The target, a putative tRNA (cytidine(34)-2'-O)-methyltransferase: MPQIVLVNPQIPPNTGNIARTCAATGTELHLVGPLGFEISDRYLKRAGLDYWPYVKFHYHDSIEVFQSVQKQRGGRCLGFSVRGDFNYINFEFQADDWLLFGSETAGLPAATLSTCDSTLYIPMYEPGVRSLNLSVSVAIGLFECRRQLGYLQ

The starting binder, an antibody Fv: VH: EVKLEESGGGLVQAGGSMKLSCVASGFTFSIAFMNWVRQSPEKGLEWVAEILGKAYGYATHYAESVKGRFSISRDDSRSTVYLQMNNLRAEDTGIYYCTRPRTIISPGLYYWGQGTSVTVSS VL: DIVLTQSPASLAVSPGQRATISCRPSESVKGFFWNYLNWFQQKPGQPPKLLIYAASNLASGVPARFTGSGSGTDFSLNIHPMEEDDIAMYFCQQDSTDPITFGGGTKLEIK

A model of the two together, with the target as the first chain:
């Protein structure tokens, strides 16, 4: 099962929407700090978010902490970036892939991108629209990966 | 090197008003959930109020005992949280602490100021 | 509100021996990721200091002689070996459910 990694997410509703997608698909969700927001368990209960117990959730204090965990578990780090090398639809995914997505404001840091095994882009028709919403990009990447690996049957 | 420093306490008559301040440093203030907790010999430690960070629209929450009388606010440009206390009662007497949780999903009011003393006389 | 019942209210322990403090929430404080039960130490004239978060995790700079255990509705703080520096009030606190609540405290003294 591929894993979703959010590096330095800044907008709580995007992370919430991604968590719902991960819960619904049985996908591990990893957050890499620093975050642009604090998460409070009281806040989740206050908001009545009923899917949160089903999220396979992991938090890492830094990219270095995450990379240590990833190296120990294995798998490829695949960075999603508007400047990625490969169109995501032409890339051959594997079941132990880690799909990395950056912050809403700055994307993946350049140092993080340089350490990825491959970088992928989601093609855009309109050049005036520079990127998609983070939760949309995650869903597109995850479901193409799931389609290729036969998880949609 | 997180530091929280409360001020503005003192002696006040019942029915009066007082405004506490807490100046913060050593962290990204705008994302932090800030809290006031008070302590008295009679009631022990009692949570008073919370204000969420910028990403949560600075939403506020209050203990039932202070709802309608106390107002928490913040000024992120000054890294300062405030507690406006109105219609004070004798039972509001205590040491008021500015405090915040750890930055992530880790629990606990991890960082505390030294406190400021509030005495409400009858 | 979740009521936290601490026992005993006061405890005297000889240096080098074990001190055990109990905290019992009126309902479970288990959340998504943690048991949301924290332990604080408070010395006279000082703010509370976090010792243990999420039932059993040692806060930064806290000596290993402090240990936390338990889950759900039954929690303990153990101090072994007891030292004179450990004379203080001890509080449990939950942050699983609004409002945040604290236990009534346990006074720990040298016997």
């Amino acid at each position: 099962m591929p894993q979703i990694v959010l590096v330095n997410p800044q907008i709580p509703p995007n992370t919430g929407n991604i968590a719902r997608t991960c819960a619904a698909t049985g996908t591990e969700l990893h957050l890499v700090g620093p975050l642009g927001f604090e998460i409070s368990d009281r806040y989740l209960k206050r908001a009545g978010l009923d899917y949160w117990p089903y999220v396979k959730f992991h938090y890492h204090d830094s990219i270095e902490v995450f990379q240590s965990v990833q190296k120990q578990r294995g798998g490829r780090c695949l960075g999603f970036s508007v400047r990625g090398d490969f169109n995501y639809i032409n890339f051959e995914f594997q079941a132990d892939d880690w799909l990395l997505f950056g912050s809403e404001t700055a994307g993946l840091p350049a140092a993080t991108l340089s350490t990825c095994d491959s970088t992928l882009y989601i093609p855009m028709y309109e050049p005036g629209v520079r990127s998609l919403n983070l939760s949309v990009s995650v869903a597109i990447g995850l479901f193409e990966c799931r389609r290729q690996l036969g998880y949609l049957q | 090197e997180v530091k929280l420093e409360e001020s503005g306490g003192g002696l006040v008559q019942a029915g009066g008003s007082m405004k506490l301040s807490c100046v913060a440093s050593g962290f990204t203030f705008s994302i932090a959930f800030m809290n006031w907790v008070r302590q008295s010999p009679e009631k022990g430690l009692e949570w008073v109020a919370e204000i969420l960070g910028k990403a949560y629209g600075y939403a506020t929450h209050y203990a039932e005992s202070v709802k309608g009388r106390f107002s928490i606010s913040r000024d992120d440009s000054r890294s300062t949280v405030y507690l406006q206390m109105n219609n004070l009662r004798a039972e509001d007497t205590g040491i008021y602490y500015c405090t915040r949780p750890r930055t992530i999903i880790s629990p606990g009011l991890y960082y505390w100021g030294q406190g400021t003393s509030v005495t409400v006389s009858s | 509100d979740i009521v936290l019942t601490q026992s005993p209210a006061s405890l005297a322990v000889s240096p080098g021996q074990r001190a055990t403090i109990s905290c019992r929430p009126s309902e479970s404080v288990k959340g998504f990721f943690w048991n949301y039960l924290n332990w604080f130490q408070q010395k006279p004239g000082q703010p509370p200091k976090l010792l243990i978060y999420a039932a059993s995790n040692l806060a930064s700079g806290v000596p290993a002689r402090f240990t936390g255990s338990g889950s759900g509705t039954d929690f303990s703080l153990n101090i072994h070996p007891m030292e004179e520096d450990d004379i203080a009030m001890y509080f449990c606190q939950q942050d699983s459910t609004d409002p945040i609540t604290f236990g009534g405290g346990t006074k720990l003294e040298i016997k």

The site centres on target residues Glu38 to Arg46, where acidic Glu38 and Asp41 precede basic Arg42, Lys45 and Arg46. Ile39, Leu44, Trp52 and Phe57 offer nonpolar surface, as do Pro12 and Tyr43. Binder residues carry H: (heavy) or L: (light), target residues have no prefix, and numbering is sequential along each chain. Every structure and binding effect here is computed, not measured.

What happens to affinity when L:F33M + L:D95L + L:I100V is introduced into the starting design?

Predicted affinity falls. Originally, L:Phe33 in CDR-L1 rests against Trp52 and Phe57, while in CDR-L3, L:Ile100 meets Arg42 and L:Asp95 grazes it. The candidate has no reliable pose, so lost aromatic packing is only a possible cause.

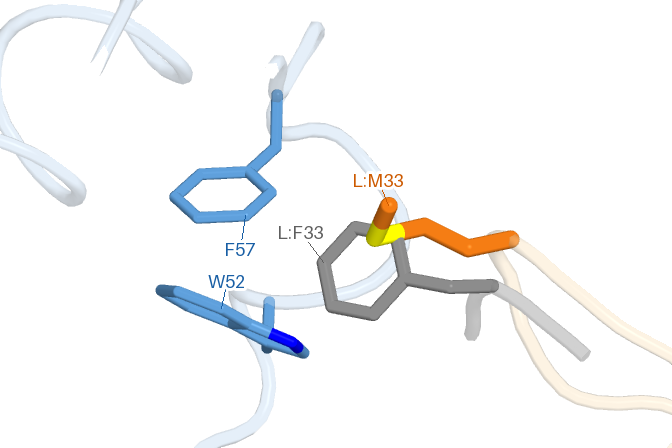
L:F33M beside Trp52 and Phe57, with the old side chain gray, the new one orange and target residues blue. Dashes in these pictures mark polar contacts in a single prediction; a bond that most other predictions lack is treated as absent in the text.

Is H:F33H + L:D98S bad news for binding?

Yes, it is predicted to bind less well than the start. H:Phe33 in CDR-H1 lies against Glu38 and Ser40, and L:Asp98 forms salt bridges with Arg42 and Arg46. The smaller replacements may cover these residues poorly, but their placement is uncertain.

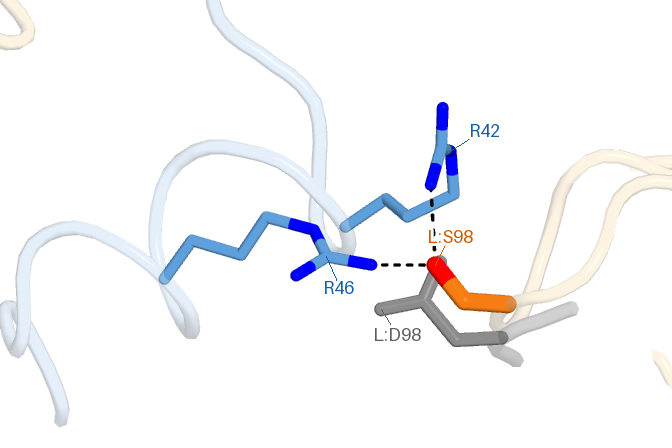
L:D98S with Arg42 and Arg46.

After L:F32L + L:S96F, does the binder hold the target more or less avidly?

Less avidly, by prediction, so the start remains the running best. There, L:Phe32 covers Leu44, Trp52 and Pro53, and L:Ser96 hydrogen-bonds to Lys45. No trustworthy pose emerges, but leucine lacks the flat ring and phenylalanine the hydroxyl, and either loss could matter.

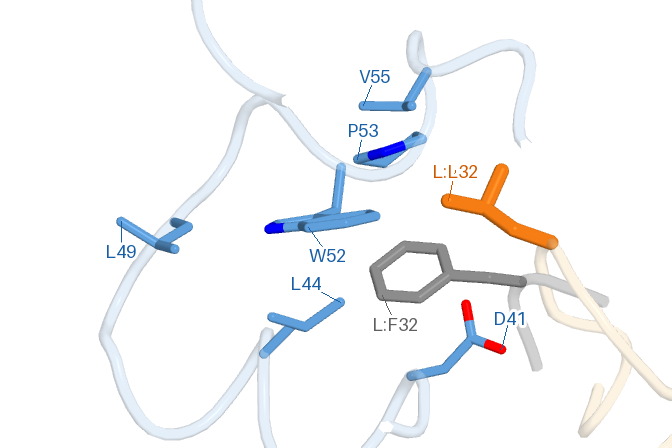
L:F32L with Asp41, Leu44, Trp52 and Pro53.

How would binding shift if the binder took on H:I105F + L:Y36D + L:D95E?

It is predicted to strengthen, making this the running best. In CDR-H3, H:Phe105 keeps isoleucine's contacts with Ile39 and Phe57 and also reaches Leu31 and Tyr59. L:Asp36 gives up tyrosine's hydrogen bond to Asp41 and brings like charges together, while L:Glu95 still only grazes Arg42.

Elsewhere, the backbones of H:Phe33 and L:Trp34 gain hydrogen bonds to Glu38 and Asp41 respectively, and L:Thr97 loses its bond to Lys45. Broader packing and the new bonds plausibly outweigh the repulsion, though no mutation can be credited alone.

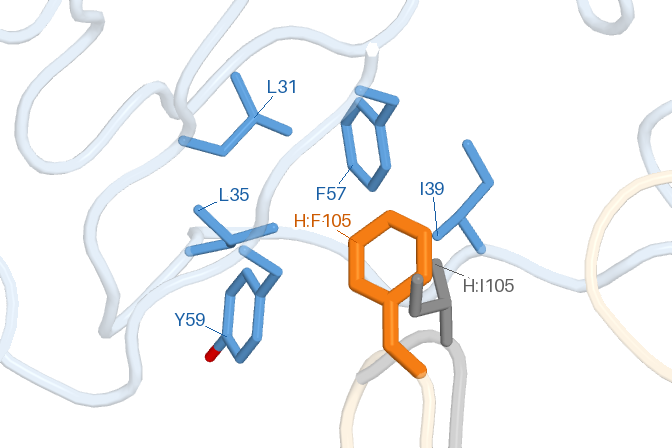
H:I105F with Leu31, Ile39, Phe57 and Tyr59.

Is H:I31N + H:L52F favourable or unfavourable for binding?

Strongly unfavourable, as modelled. In the running best, H:Ile31 sits against Gly36, and H:Leu52 in CDR-H2 skims Tyr43 and Arg46. Asparagine may sacrifice nonpolar contact, or phenylalanine may crowd its neighbours; there is no dependable pose to check.

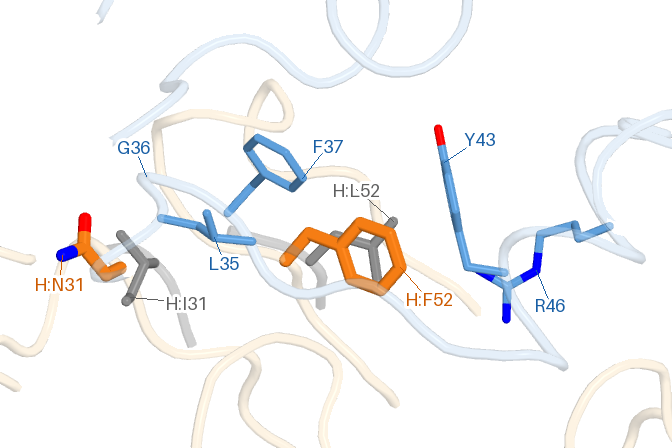
H:I31N + H:L52F laid onto the earlier design's pose, with Gly36, Phe37, Tyr43 and Arg46.

Would you call L:F33W + L:D36Y + L:S96I a gain or a loss?

A large predicted loss, with no settled pose. In the running best, L:Phe33 fits among Asp41, Leu44, Trp52 and Phe57, where tryptophan may be too bulky. Isoleucine cannot reproduce the side-chain bond from L:Ser96 to Lys45. Restoring L:Tyr36 removes the like charge beside Asp41 but does not rescue the combination.

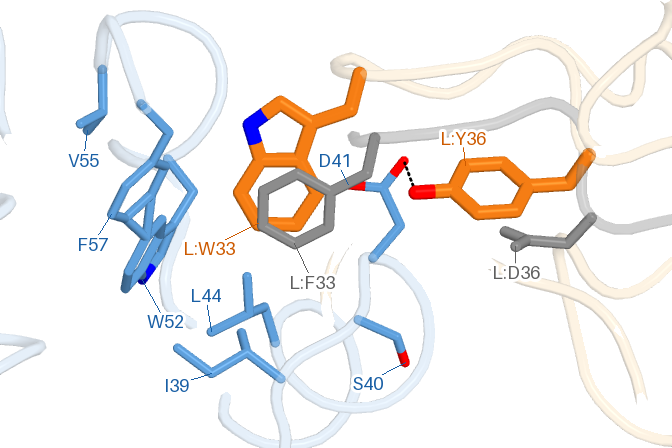
L:F33W + L:D36Y with Asp41, Leu44, Trp52 and Phe57.

What happens to affinity with H:G57D + L:W34F?

Computed affinity rises, and this becomes the running best. Heavy position 57 makes no lasting target contact before or after, and L:Phe34 keeps the backbone hydrogen bond that tryptophan made to Asp41. The contacts do not explain the gain.

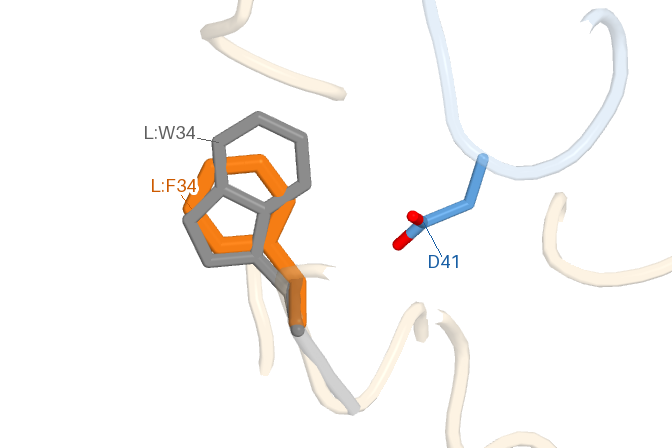
L:W34F with Asp41.

May I ask whether L:F32K + L:S96A + L:D98F is bad news for binding?

Yes, very bad news in the prediction. Lysine puts a charge where L:Phe32 meets Leu44, Lys45, Trp52 and Pro53. Alanine removes the hydroxyl that bonds to Lys45, and phenylalanine cannot form the salt bridges of L:Asp98 with Arg42 and Arg46. The candidate cannot be placed reliably, and the blame cannot be divided.

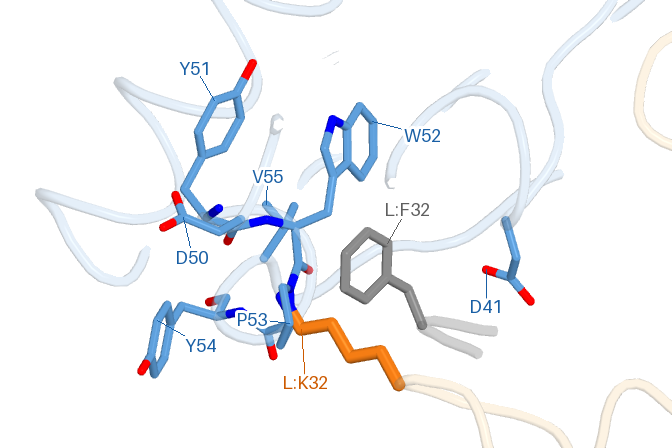
L:F32K laid onto the earlier design's pose, with Asp41, Trp52 and Pro53.

After H:A32D + L:F34D + L:T97S, is binding more or less avid?

Far less avid, as computed, and the pose shifts. L:Asp34 loses the backbone bond to Asp41, and the faint contacts of H:Ala32 with Glu38 and of L:Thr97 with Arg42 and Lys45 fade. H:Phe33 lets go of Glu38 and H:Ile31 of Gly36, and new contacts with Pro12, Arg46 and Ala47 do not compensate. Both aspartates are introduced near target acids, which suggests repulsion.

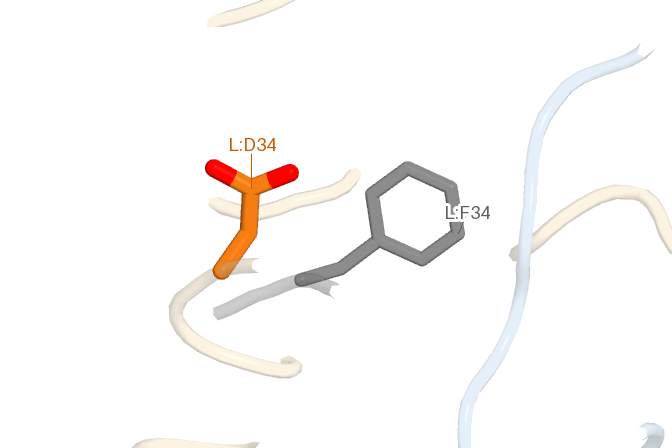
L:F34D, with the old binder laid onto the new pose and no target residue drawn.

How would binding shift with H:F33L + H:Y56M?

It is expected to weaken sharply. H:Phe33 lies against Glu38 and bonds to it through the backbone, whereas leucine merely brushes Glu38 and Arg42. H:Met56 retains Pro12 and Tyr43 but loses tyrosine's packing on Phe37 and Glu38 and its hydrogen bond to the Glu38 backbone. Together they appear to loosen the grip around Glu38.

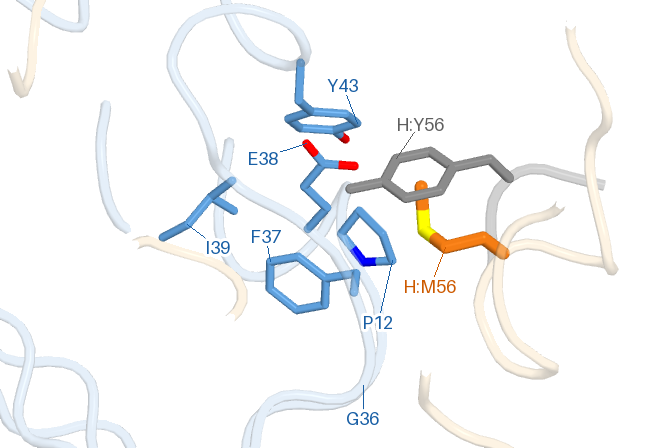
H:Y56M with Pro12, Phe37, Glu38 and Tyr43.

Is L:F32K + L:F33R favourable or unfavourable?

Highly unfavourable by prediction, with no credible pose. Both phenylalanines rest on the nonpolar patch around Leu44 and Trp52 while their backbones bond to Asp41. Positive charges might seem to suit that acid, but burying them against the patch is probably costly.

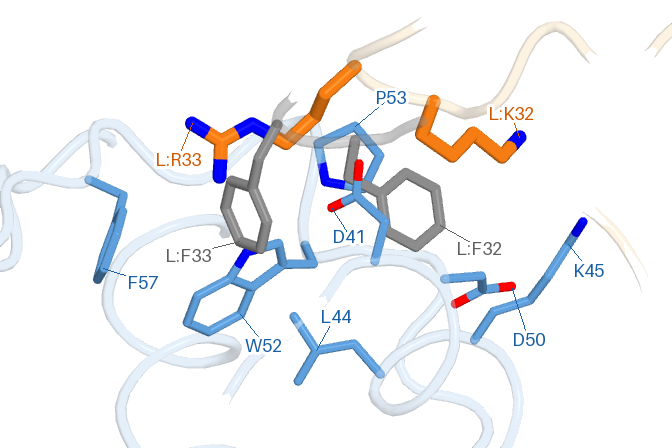
L:F32K + L:F33R with Asp41, Leu44, Trp52 and Phe57.

Is H:I31L + L:T97S a gain or a loss, in your view?

A predicted loss. H:Leu31 still meets Gly36, and L:Ser97 still skims Arg42 and Lys45, so the local contacts explain little. Elsewhere, L:Phe33 gains Ser40, but L:Lys30 and L:Phe32 lose contacts with Lys45, and L:Asp98 stops packing against Arg42. Even conservative mutations may disturb distant contacts.

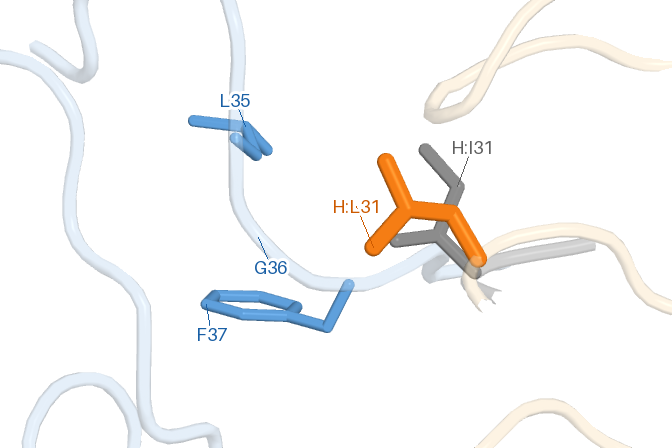
H:I31L with Leu35, Gly36 and Phe37.

What happens to affinity when L:D36Y + L:E95D + L:S96D is introduced?

Modelled affinity falls. L:Tyr36 regains its hydrogen bond to Asp41, and light position 95 stays marginal to Arg42. L:Asp96 forms a salt bridge with Lys45 but also sits near the like-charged Asp41. Backbone bonds from L:Lys30 to Lys45 and from L:Phe34 to Asp41 disappear, perhaps costing more than the new bonds supply.

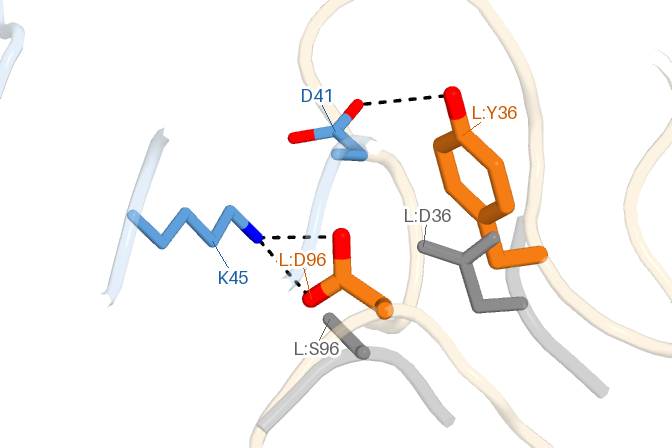
L:D36Y + L:S96D with Asp41 and Lys45.

Is H:F105E + L:D98Y bad news for binding?

No, the prediction is good news, and this becomes the running best. H:Glu105 gives up Leu31, Ile39 and Phe57, lying instead along Leu35 and Tyr59 and hydrogen-bonding to the Leu35 backbone and to Tyr59. L:Tyr98 trades salt bridges for packing against Arg42 and Arg46, whose flat, charged groups often suit aromatic rings.

Nearby contacts rearrange: H:Ile104 gains Phe57 and L:Phe33 gains Ile39, while H:Glu50 loses its salt bridge to Arg46. Either mutation, or both, may drive the gain.

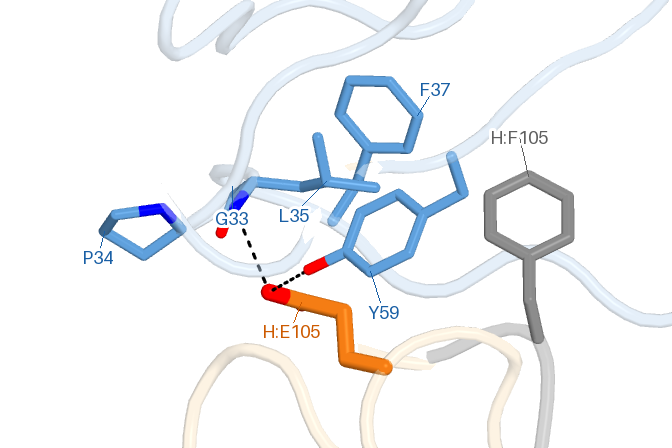
H:F105E with Leu35, Phe37 and Tyr59, the old binder laid onto the new pose.

After H:E50P + H:R100L + L:D36S, does the binder bind more or less avidly?

Much less avidly, by prediction. The mutations remove the charges that pair H:Glu50 with Arg42 and H:Arg100 with Glu38, and proline may distort the backbone. This probably outweighs any relief serine brings beside Asp41, although the new pose is unresolved.

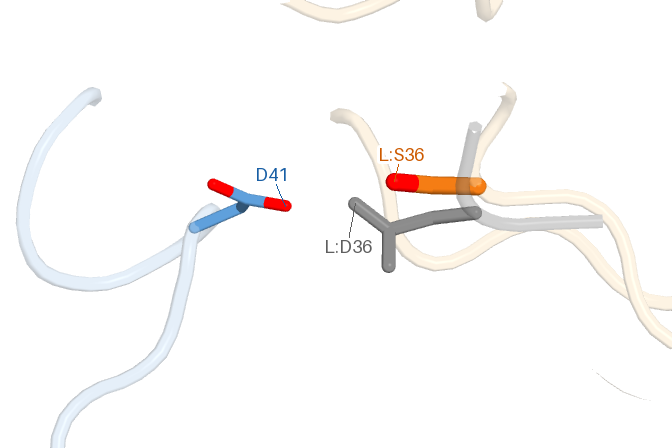
L:D36S laid onto the earlier design's pose, with Asp41.

How would binding shift if the binder took on H:A55L + L:F33Y?

It is predicted to weaken greatly. H:Ala55 sits against Pro12, and L:Phe33 nestles among Ile39, Asp41, Leu44, Trp52 and Phe57. Leucine's bulk or tyrosine's hydroxyl may not fit, but no firm pose shows which.

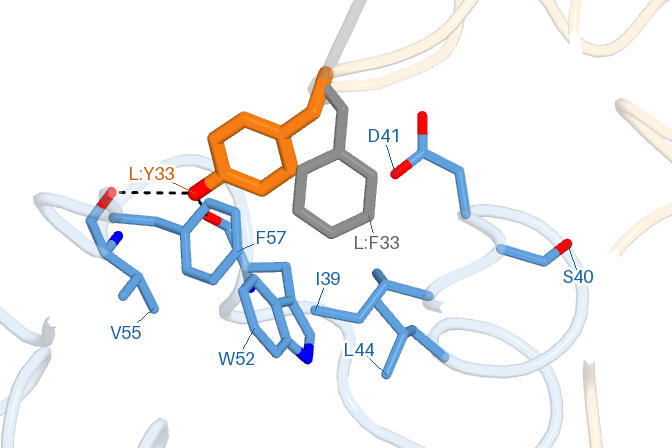
L:F33Y with Ile39, Leu44, Trp52 and Phe57.

Is H:E50Q + H:A55W + L:F33M favourable or unfavourable?

Very unfavourable, as computed. Glutamine lacks the charge that pairs with Arg42, tryptophan adds bulk beside Pro12, and methionine removes the ring next to Trp52 and Phe57. Any of these could contribute, and the candidate's placement is again uncertain.

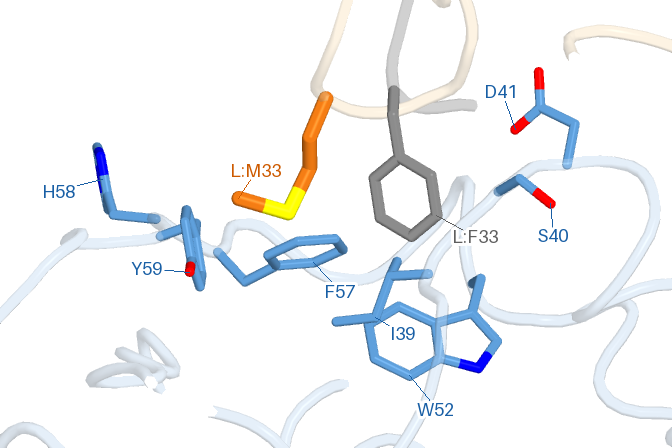
L:F33M with Ile39, Asp41, Trp52 and Phe57.

The overall best carries H:G57D + H:I105E + L:W34F + L:Y36D + L:D95E + L:D98Y. It is predicted to bind far better than the start, with a confidently modelled interface in which L:Glu95 forms a salt bridge with Arg42.

Its sequence: VH: EVKLEESGGGLVQAGGSMKLSCVASGFTFSIAFMNWVRQSPEKGLEWVAEILGKAYDYATHYAESVKGRFSISRDDSRSTVYLQMNNLRAEDTGIYYCTRPRTIESPGLYYWGQGTSVTVSS VL: DIVLTQSPASLAVSPGQRATISCRPSESVKGFFFNDLNWFQQKPGQPPKLLIYAASNLASGVPARFTGSGSGTDFSLNIHPMEEDDIAMYFCQQESTYPITFGGGTKLEIK

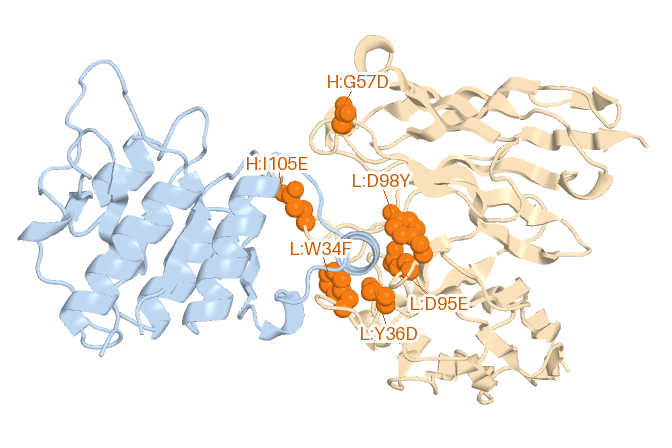
The whole final complex, target pale blue and binder pale orange, with side chains that differ from the start as orange spheres.

What does this target want from a binder? The predictions favour L:Phe32 and L:Phe33 on the patch around Trp52 and Phe57, with the CDR-L1 backbone bonding to Asp41. They favour aromatic H:Phe33 and H:Tyr56 plus basic H:Arg100 around Glu38, acidic H:Glu50 and L:Glu95 at Arg42, and the small hydroxyl side chains of L:Ser96 and L:Thr97 at Lys45. As a pair, aromatic L:Tyr98 against the arginines and hydrogen-bonding H:Glu105 by Leu35 and Tyr59 are also preferred.

They disfavour replacing L:Phe32 or L:Phe33, enlarging H:Ala55, removing the charges of H:Glu50 and H:Arg100, and adding acids at heavy position 32 or light position 34. Because every candidate combines mutations, each single-position preference remains an inference.